Engineer: The target is an acyl-CoA dehydrogenase family protein.

Target sequence: MTVLDHFRPTVAAAALGLARRALDESLTRTRTRTVQGAPLADLQMVQGHLADMALDIDAAALLTYRAAWAKDQGAPRITREAAMAKLHATEAAQRVIDQAVQLHGGDGVRRGSVVESLYRDIRALRIYEGASDVQRVVIARSL

Starting minibinder: GLTPTIEVEVDEDGDELDITVTVESEDGEEFDDETLLEIADFAALAMFEIAKPWRDENGDVDIDVDTDIEPNRLTRKSHLRKLN

In silico complex, binder last:
Amino acid sequence: MTVLDHFRPTVAAAALGLARRALDESLTRTRTRTVQGAPLADLQMVQGHLADMALDIDAAALLTYRAAWAKDQGAPRITREAAMAKLHATEAAQRVIDQAVQLHGGDGVRRGSVVESLYRDIRALRIYEGASDVQRVVIARSL
Amino acid sequence: GLTPTIEVEVDEDGDELDITVTVESEDGEEFDDETLLEIADFAALAMFEIAKPWRDENGDVDIDVDTDIEPNRLTRKSHLRKLN
Repeated sequence: MTVLDHFRPTVAAAALGLARRALDESLTRTRTRTVQGAPLADLQMVQGHLADMALDIDAAALLTYRAAWAKDQGAPRITREAAMAKLHATEAAQRVIDQAVQLHGGDGVRRGSVVESLYRDIRALRIYEGASDVQRVVIARSL
Repeated sequence: GLTPTIEVEVDEDGDELDITVTVESEDGEEFDDETLLEIADFAALAMFEIAKPWRDENGDVDIDVDTDIEPNRLTRKSHLRKLN
């Protein structure tokens, strides 16, 4: 056990958590909000948005788990895998949360709502993570 | 081997928050790349989590981050300022 054993999950895992919460809130919203007597979730356009959000989350999860597995195995591409997971998860989380805000309409921008808080959180996390262009350079240099 | 230090200051009016995260090698040895990446994630997540209650209370905020990397020390400074 080292001092680093107490470190929190990676930035990629944190972004994934924010995105998962945004999808959960959107599923609840679209299943309970109705238009002309039917849930928003019955609209094909809404179904498409929810599917796209779920896809981004699954892809981010797979890259994040791959990076964790590569680290556990001592793989020589740990830097590349970590950079890919971080880049994709943070960009995917931004997209998922942006869509969640749209699906919530005016409530999505209301101070105190969950999705508004997620929007502020992903912005902050991306600032602390740093520029996505650096991650792209790291990935390219590792090919 | 690593010594983390976290300093947090809020001004008297509560309008600004400063966070400094420093991680040093205890024996002066240089960080390898994998350790540096883990340290960078630690610092980013620490600043994110420490600032979250303040961000939640203050809504729209401006966030500046500066990073100074030396072979055996990483320092990240975050300055947050309330926009309204």

Analyst: All structures and binding outcomes here are computed predictions, not measurements.

Engineer: The first step is G59Y, at a binder loop glycine that only grazes the target's Arg111 and Arg120. With tyrosine there, would the binder be expected to hold on more firmly?

Analyst: No, far less firmly than the parent, the best design so far. The variant has no reliable modeled placement on the target. The loop may need glycine's small size or its unusual backbone freedom.

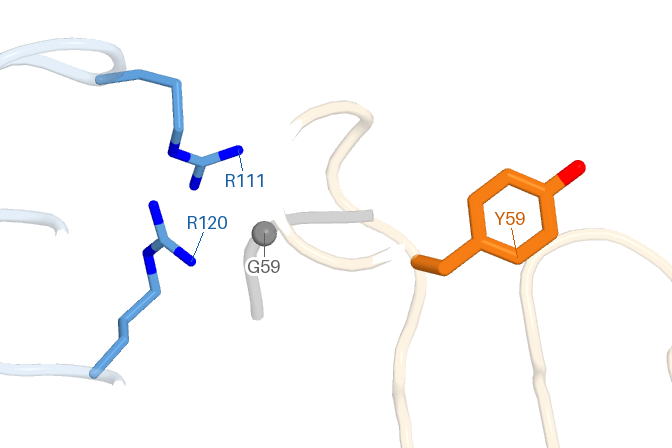
G59Y overlaid on the parent's pose, with the old residue gray, the new one orange, and target Arg111 and Arg120 blue. Here and below, any dashes link polar atoms that lie close in one sampled model; only those that persist from model to model count as bonds in the text.

Engineer: Binder Asn58, in the helix, makes only slight contact with target Arg111. Does N58Q enhance predicted binding?

Analyst: No, it is essentially unaltered, so the parent stays. Gln58 makes backbone hydrogen bonds to target Arg111 and Arg120, and binder Gly59 adds one to Arg120. These extra bonds bring no evident benefit.

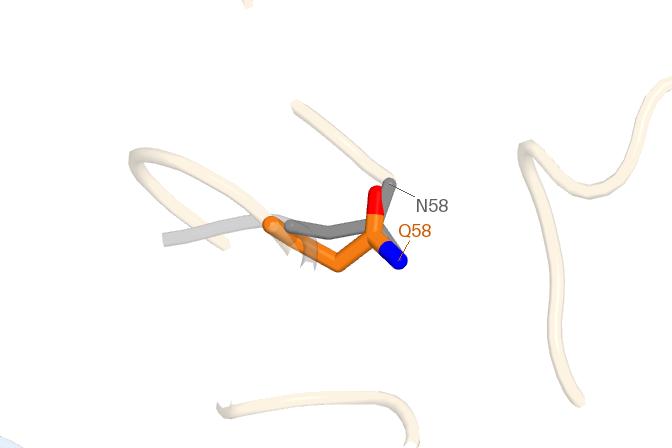
N58Q, with no target residue near enough to be drawn.

Engineer: Phe48, in the binder's helix, rests against target Asp121, Ala124, Leu125 and Tyr128. What is the impact of F48I on binding strength?

Analyst: Predicted strength falls sharply. Ile48 keeps Leu125 and Tyr128 but loses the other partners, and binder Arg55 also comes off Ala124. A shorter, branched side chain probably cannot cover this stretch of target helix as the flat ring does.

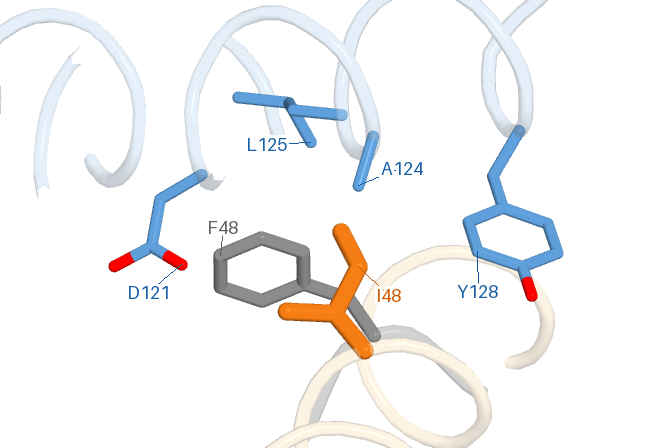
F48I with target Asp121, Ala124, Leu125 and Tyr128.

Engineer: Earlier in the binder's helix, Glu34 just brushes target Ile78. Does E34M make this a better binder?

Analyst: No, it is predicted to be a much worse one, with no dependable bound arrangement. The old contact is too faint to explain that. Glutamate near the start of a helix often stabilizes it, which may matter here.

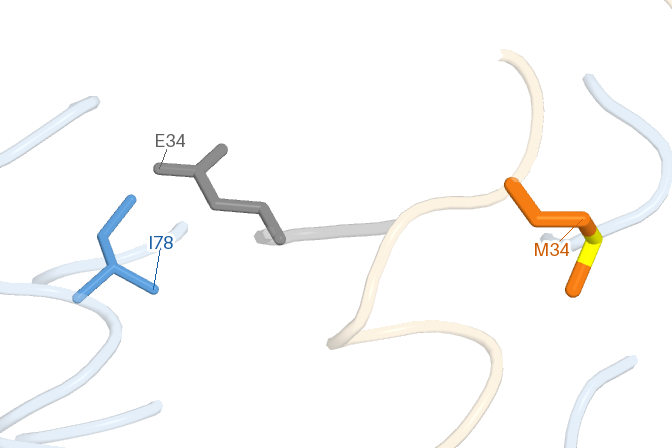
E34M laid onto the parent's pose beside target Ile78.

Engineer: The binder's helical Arg55 forms a salt bridge with target Asp121 and leans on Ala124. Would R55E give a firmer hold?

Analyst: No, the modeled hold is far weaker. Glu55 hydrogen-bonds to target Tyr128, while binder Ser78 loses its own bond to that residue. Binder Ala44 and Ala51 gain contacts, but Phe48 and Ile63 leave target Ala124. The likely cost is replacing a salt bridge with a negative charge near Asp121.

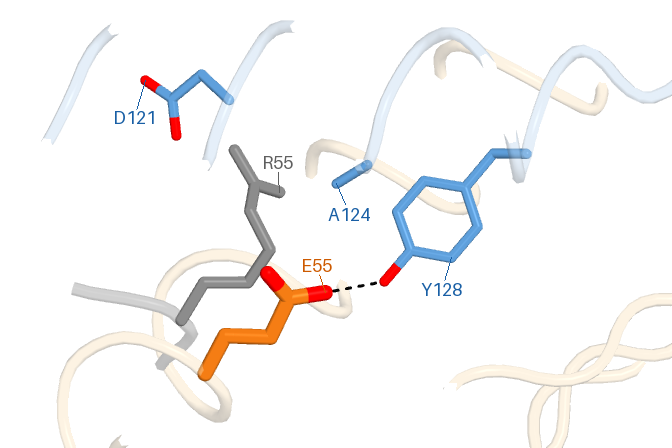
R55E with target Asp121, Ala124 and Tyr128.

Engineer: Met47, also in the binder's helix, lies against target Tyr128. Does the M47Q variant enhance binding?

Analyst: No, it greatly reduces predicted binding, and the binder's position becomes uncertain. Glutamine is similar in length, but its polar amide presumably suits the aromatic ring less well than methionine's nonpolar, sulfur-bearing chain.

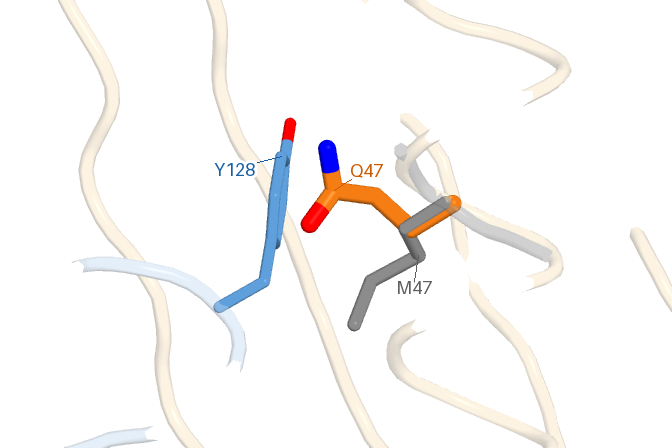
M47Q superimposed on the parent's pose, with target Tyr128.

Engineer: Leu80, on the binder's fourth strand, has only glancing contact with target Tyr128. How does L80V affect binding strength?

Analyst: Computed strength drops steeply, and no trustworthy complex emerges. So light a contact does not account for this. Leucine's extra reach may help pack the binder's sheet against its helix.

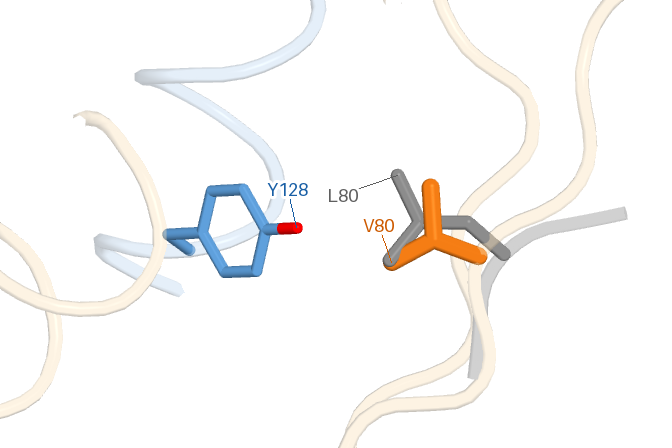
L80V placed on the parent's pose near target Tyr128.

Engineer: Back to binder Met47 and its contact with target Tyr128. Does M47Y make a better binder?

Analyst: No, a far worse one in the predictions. The binder shifts, and Tyr47 sits against target Ala124 instead. Binder Ser78 loses both its hydrogen bond and its packing with Tyr128, and binder Leu37 leaves target Thr79. Together with M47Q, this suggests the position needs something both nonpolar and pliable.

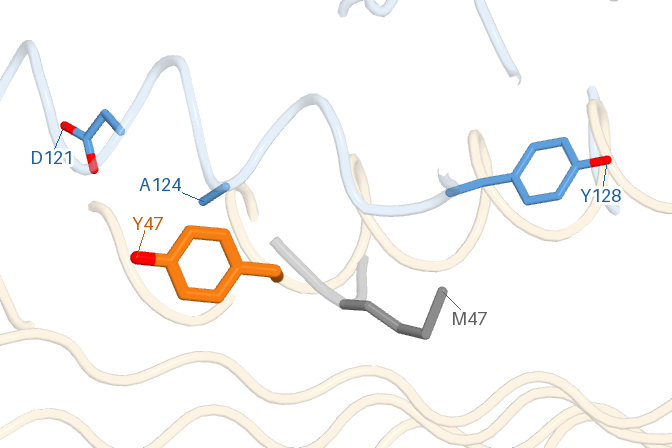
M47Y with target Asp121, Ala124 and Tyr128.

Engineer: Binder Arg55 pairs with target Asp121 and touches Ala124. With R55Y, would the binder grip more firmly?

Analyst: No, it is predicted to grip less firmly. Tyr55 lies against target Arg120, and the binder moves, picking up target Ala83, Val134 and Val138. Meanwhile binder Met47 loses Tyr128, and binder Phe48 loses Asp121 and Leu125. The new contacts apparently cannot repay the lost salt bridge and central packing.

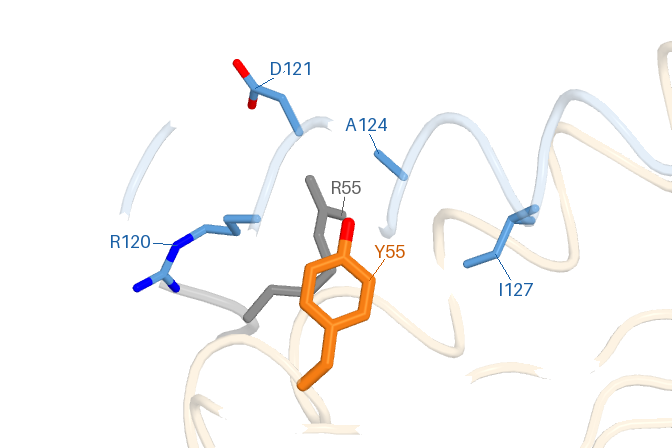
R55Y with target Arg120, Asp121, Ala124 and Ile127.

Engineer: Ala51, in the binder's helix, only just reaches target Tyr128. Does A51S enhance binding?

Analyst: Yes, it enhances predicted binding, and this variant becomes the parent. Ser51 still only skims Tyr128, and binder Phe48 stops packing against that ring, so the contacts do not explain the gain. A small hydroxyl might suit a partly polar spot, but that is conjecture.

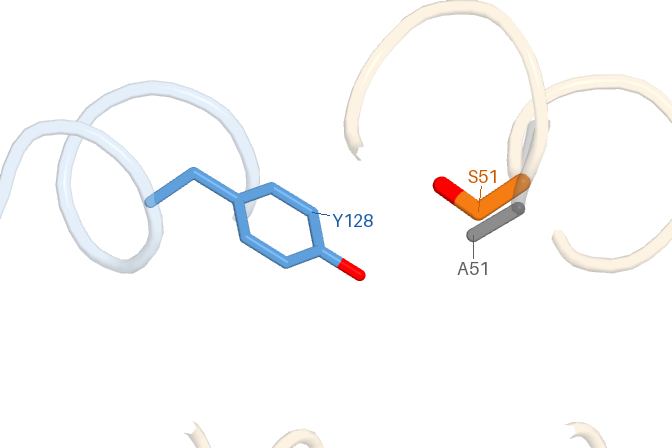
A51S beside target Tyr128.

Engineer: In this new parent, the binder's helical Leu45 covers target Pro9, Thr10 and Val11. What does L45A do to binding strength?

Analyst: Predicted strength is about the same, so leucine stays. Ala45 touches the same residues, while binder Asp41 gains target Thr10 and binder Phe48 gains target Ala14 and Leu18. Closer approach by these neighbors may offset the lost bulk.

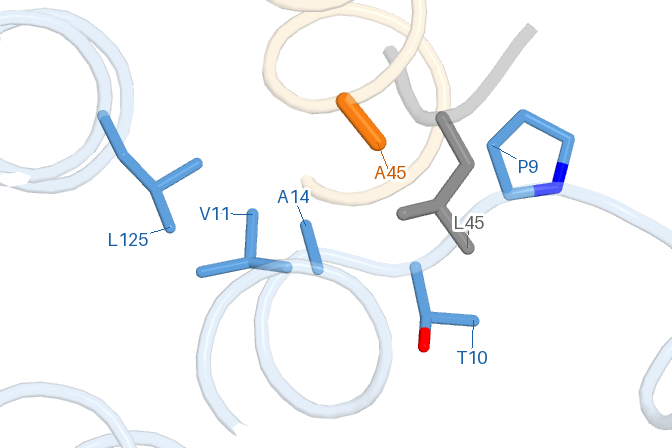
L45A with target Pro9, Thr10, Val11, Ala14 and Leu125.

Engineer: R55W replaces the binder arginine that bridges to target Asp121 and rests on Ala124. Is the result a better binder?

Analyst: No, it is expected to be much worse. Trp55 spreads over target Arg123, Ala124 and Ile127, but the salt bridge is gone, as is binder Ser78's hydrogen bond to target Tyr128. Glutamate, tyrosine and tryptophan all remove the positive charge, which is probably what matters.

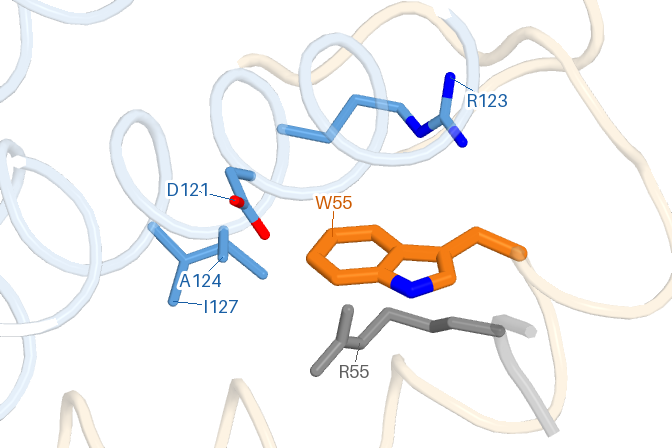
R55W with target Asp121, Arg123, Ala124 and Ile127.

Engineer: Leu37, early in the binder's helix, sits against target Thr79. Would the binder hold on more firmly with L37Y?

Analyst: Yes, more firmly by prediction, and the substitution joins A51S in the parent. Tyr37 keeps Thr79 and extends to target Ala82, Ala83 and Lys86, with hydrogen bonds to the Ala83 backbone and to Gln135. Binder Asp41 gains target Thr10, while binder Leu45 loses Val11. The ring seems to fill space that leucine leaves open, bringing its hydroxyl within reach of polar partners.

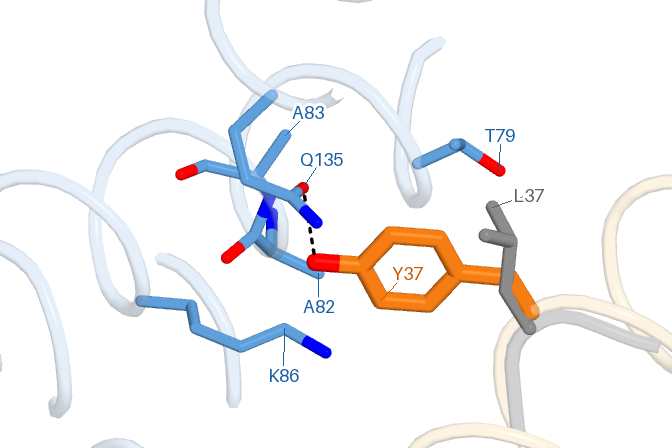
L37Y with target Thr79, Ala82, Ala83, Lys86 and Gln135.

Engineer: Binder Phe48 now contacts target Asp121, Ala124 and Leu125. Does F48M enhance binding?

Analyst: No, modeled binding is greatly reduced, with no convincing placement on the target. Methionine and isoleucine are both hydrophobic, so the position appears to need the ring's breadth and rigidity as well.

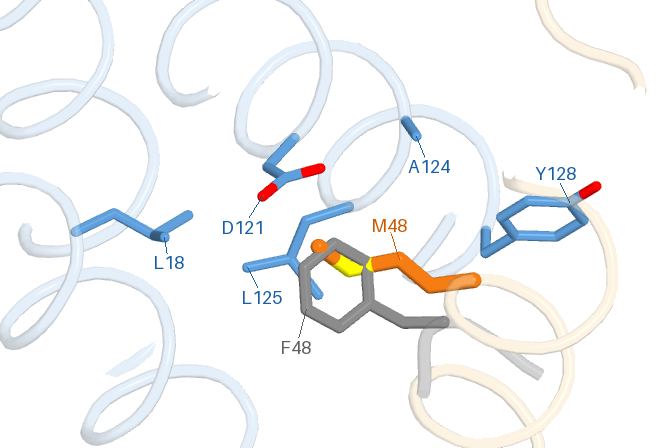
F48M with target Leu18, Asp121, Ala124, Leu125 and Tyr128.

Engineer: Binder Met47 still rests on target Tyr128. What is the effect of M47K on binding strength?

Analyst: A large predicted decrease, and the bound arrangement is left in doubt. Lysine is flexible, but its charge would probably be costly to bury. That fits the need for a supple, nonpolar chain suggested by glutamine and tyrosine.

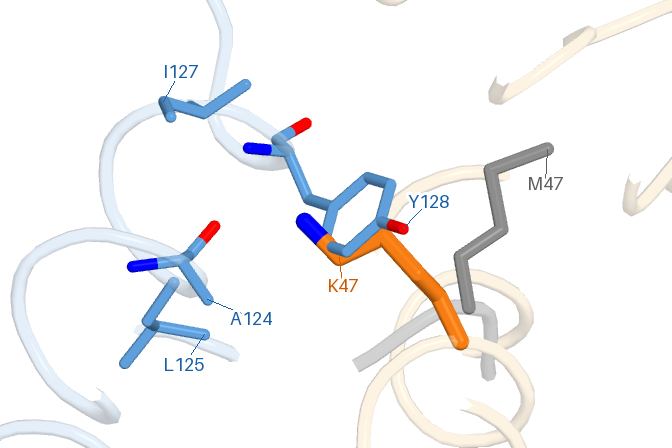
M47K overlaid on the parent's pose, with target Ala124, Leu125, Ile127 and Tyr128.

Engineer: Thr3, on the binder's first strand, has no lasting contact with the target. Does T3S make it a better binder?

Analyst: No, it is predicted to be much the same, and threonine stays. Ser3 makes no consistent contact either, as one might expect of a mild change off the interface. Binder Phe48 regains target Tyr128 without apparent benefit.

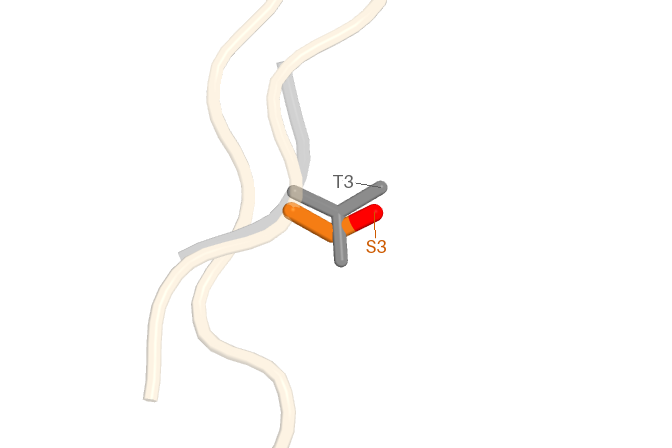
T3S, with no target residue close enough to show.

Engineer: Ser78, on the binder's fourth strand, nestles against target Tyr128 and hydrogen-bonds to it. Would S78K tighten the hold?

Analyst: No, the computed hold is far looser, and the binder finds no reliable position. A long, charged lysine probably crowds Tyr128 and cannot reproduce serine's close hydrogen bond.

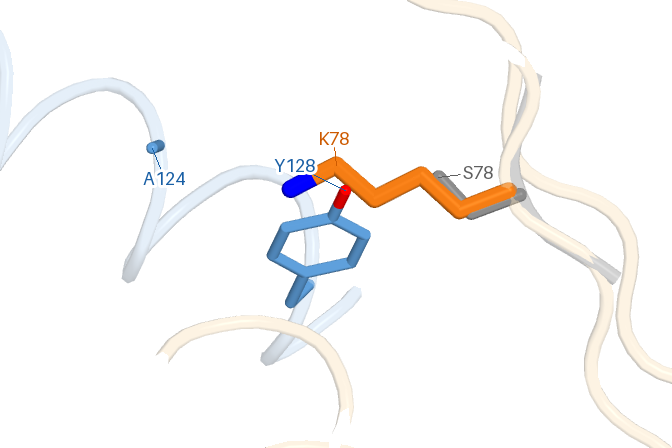
S78K laid onto the parent's pose, with target Ala124 and Tyr128.

Engineer: On the same strand, binder Arg76 hydrogen-bonds to the backbone of target Tyr128. Does R76D enhance binding?

Analyst: No, it reduces predicted binding severely. Asp76 has no steady partner on the target, and binder Asp56 loses its salt bridge with target Arg120. The likely reason is that aspartate lacks both arginine's reach and its hydrogen-bond donors.

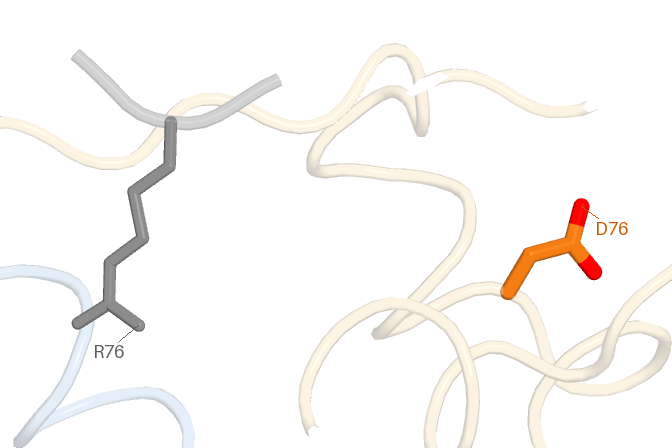
R76D with the parent laid onto the new pose and no target residue near enough to draw.

Engineer: Which design comes out best overall?

Analyst: The one carrying A51S and L37Y. It is predicted to bind far better than the starting design, and its interface is modeled with confidence.

Final sequence: GLTPTIEVEVDEDGDELDITVTVESEDGEEFDDETLYEIADFAALAMFEISKPWRDENGDVDIDVDTDIEPNRLTRKSHLRKLN

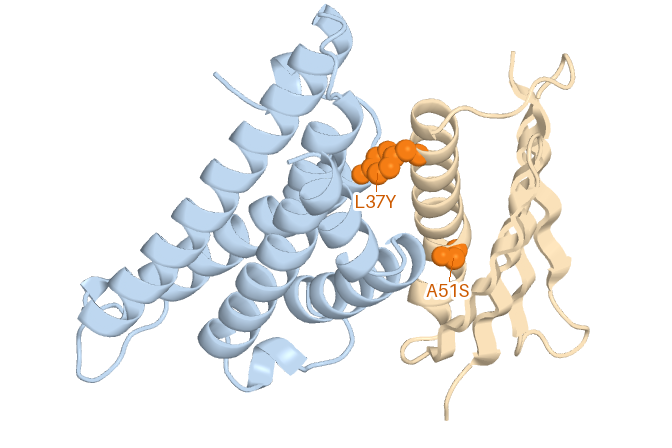
The whole final complex, with the target pale blue, the binder pale orange, and the L37Y and A51S side chains as orange spheres.

Engineer: What does this target want from a binder?

Analyst: The predictions favor a close fit around target Tyr128 and the helix carrying Asp121, Ala124 and Leu125. On the binder, that means a flexible, nonpolar Met47, an aromatic Phe48, a small hydrogen-bonding Ser78 and a long donor in Arg76, with Ala44, Ile63 and Val65 completing the packing. Serine is favored over alanine at position 51, for unclear reasons.

They also favor complementary charge, most clearly binder Arg55 against target Asp121. Binder Glu38, Asp41, Lys52 and Asp56 pair with target Lys71, Lys86, Asp121 and Arg120 respectively, though no step substitutes them. At binder position 37, tyrosine offers both packing and hydrogen bonds around target Ala83 and Gln135. Binder positions 3, 45 and 58 tolerate the substitutions tried.

The predictions argue against polar or bulky replacements for Met47, losing the ring at 48, lysine at 78, and giving up the arginines at 55 and 76. They also favor keeping binder Glu34, Gly59 and Leu80: a residue that hardly meets the target is not necessarily free to change.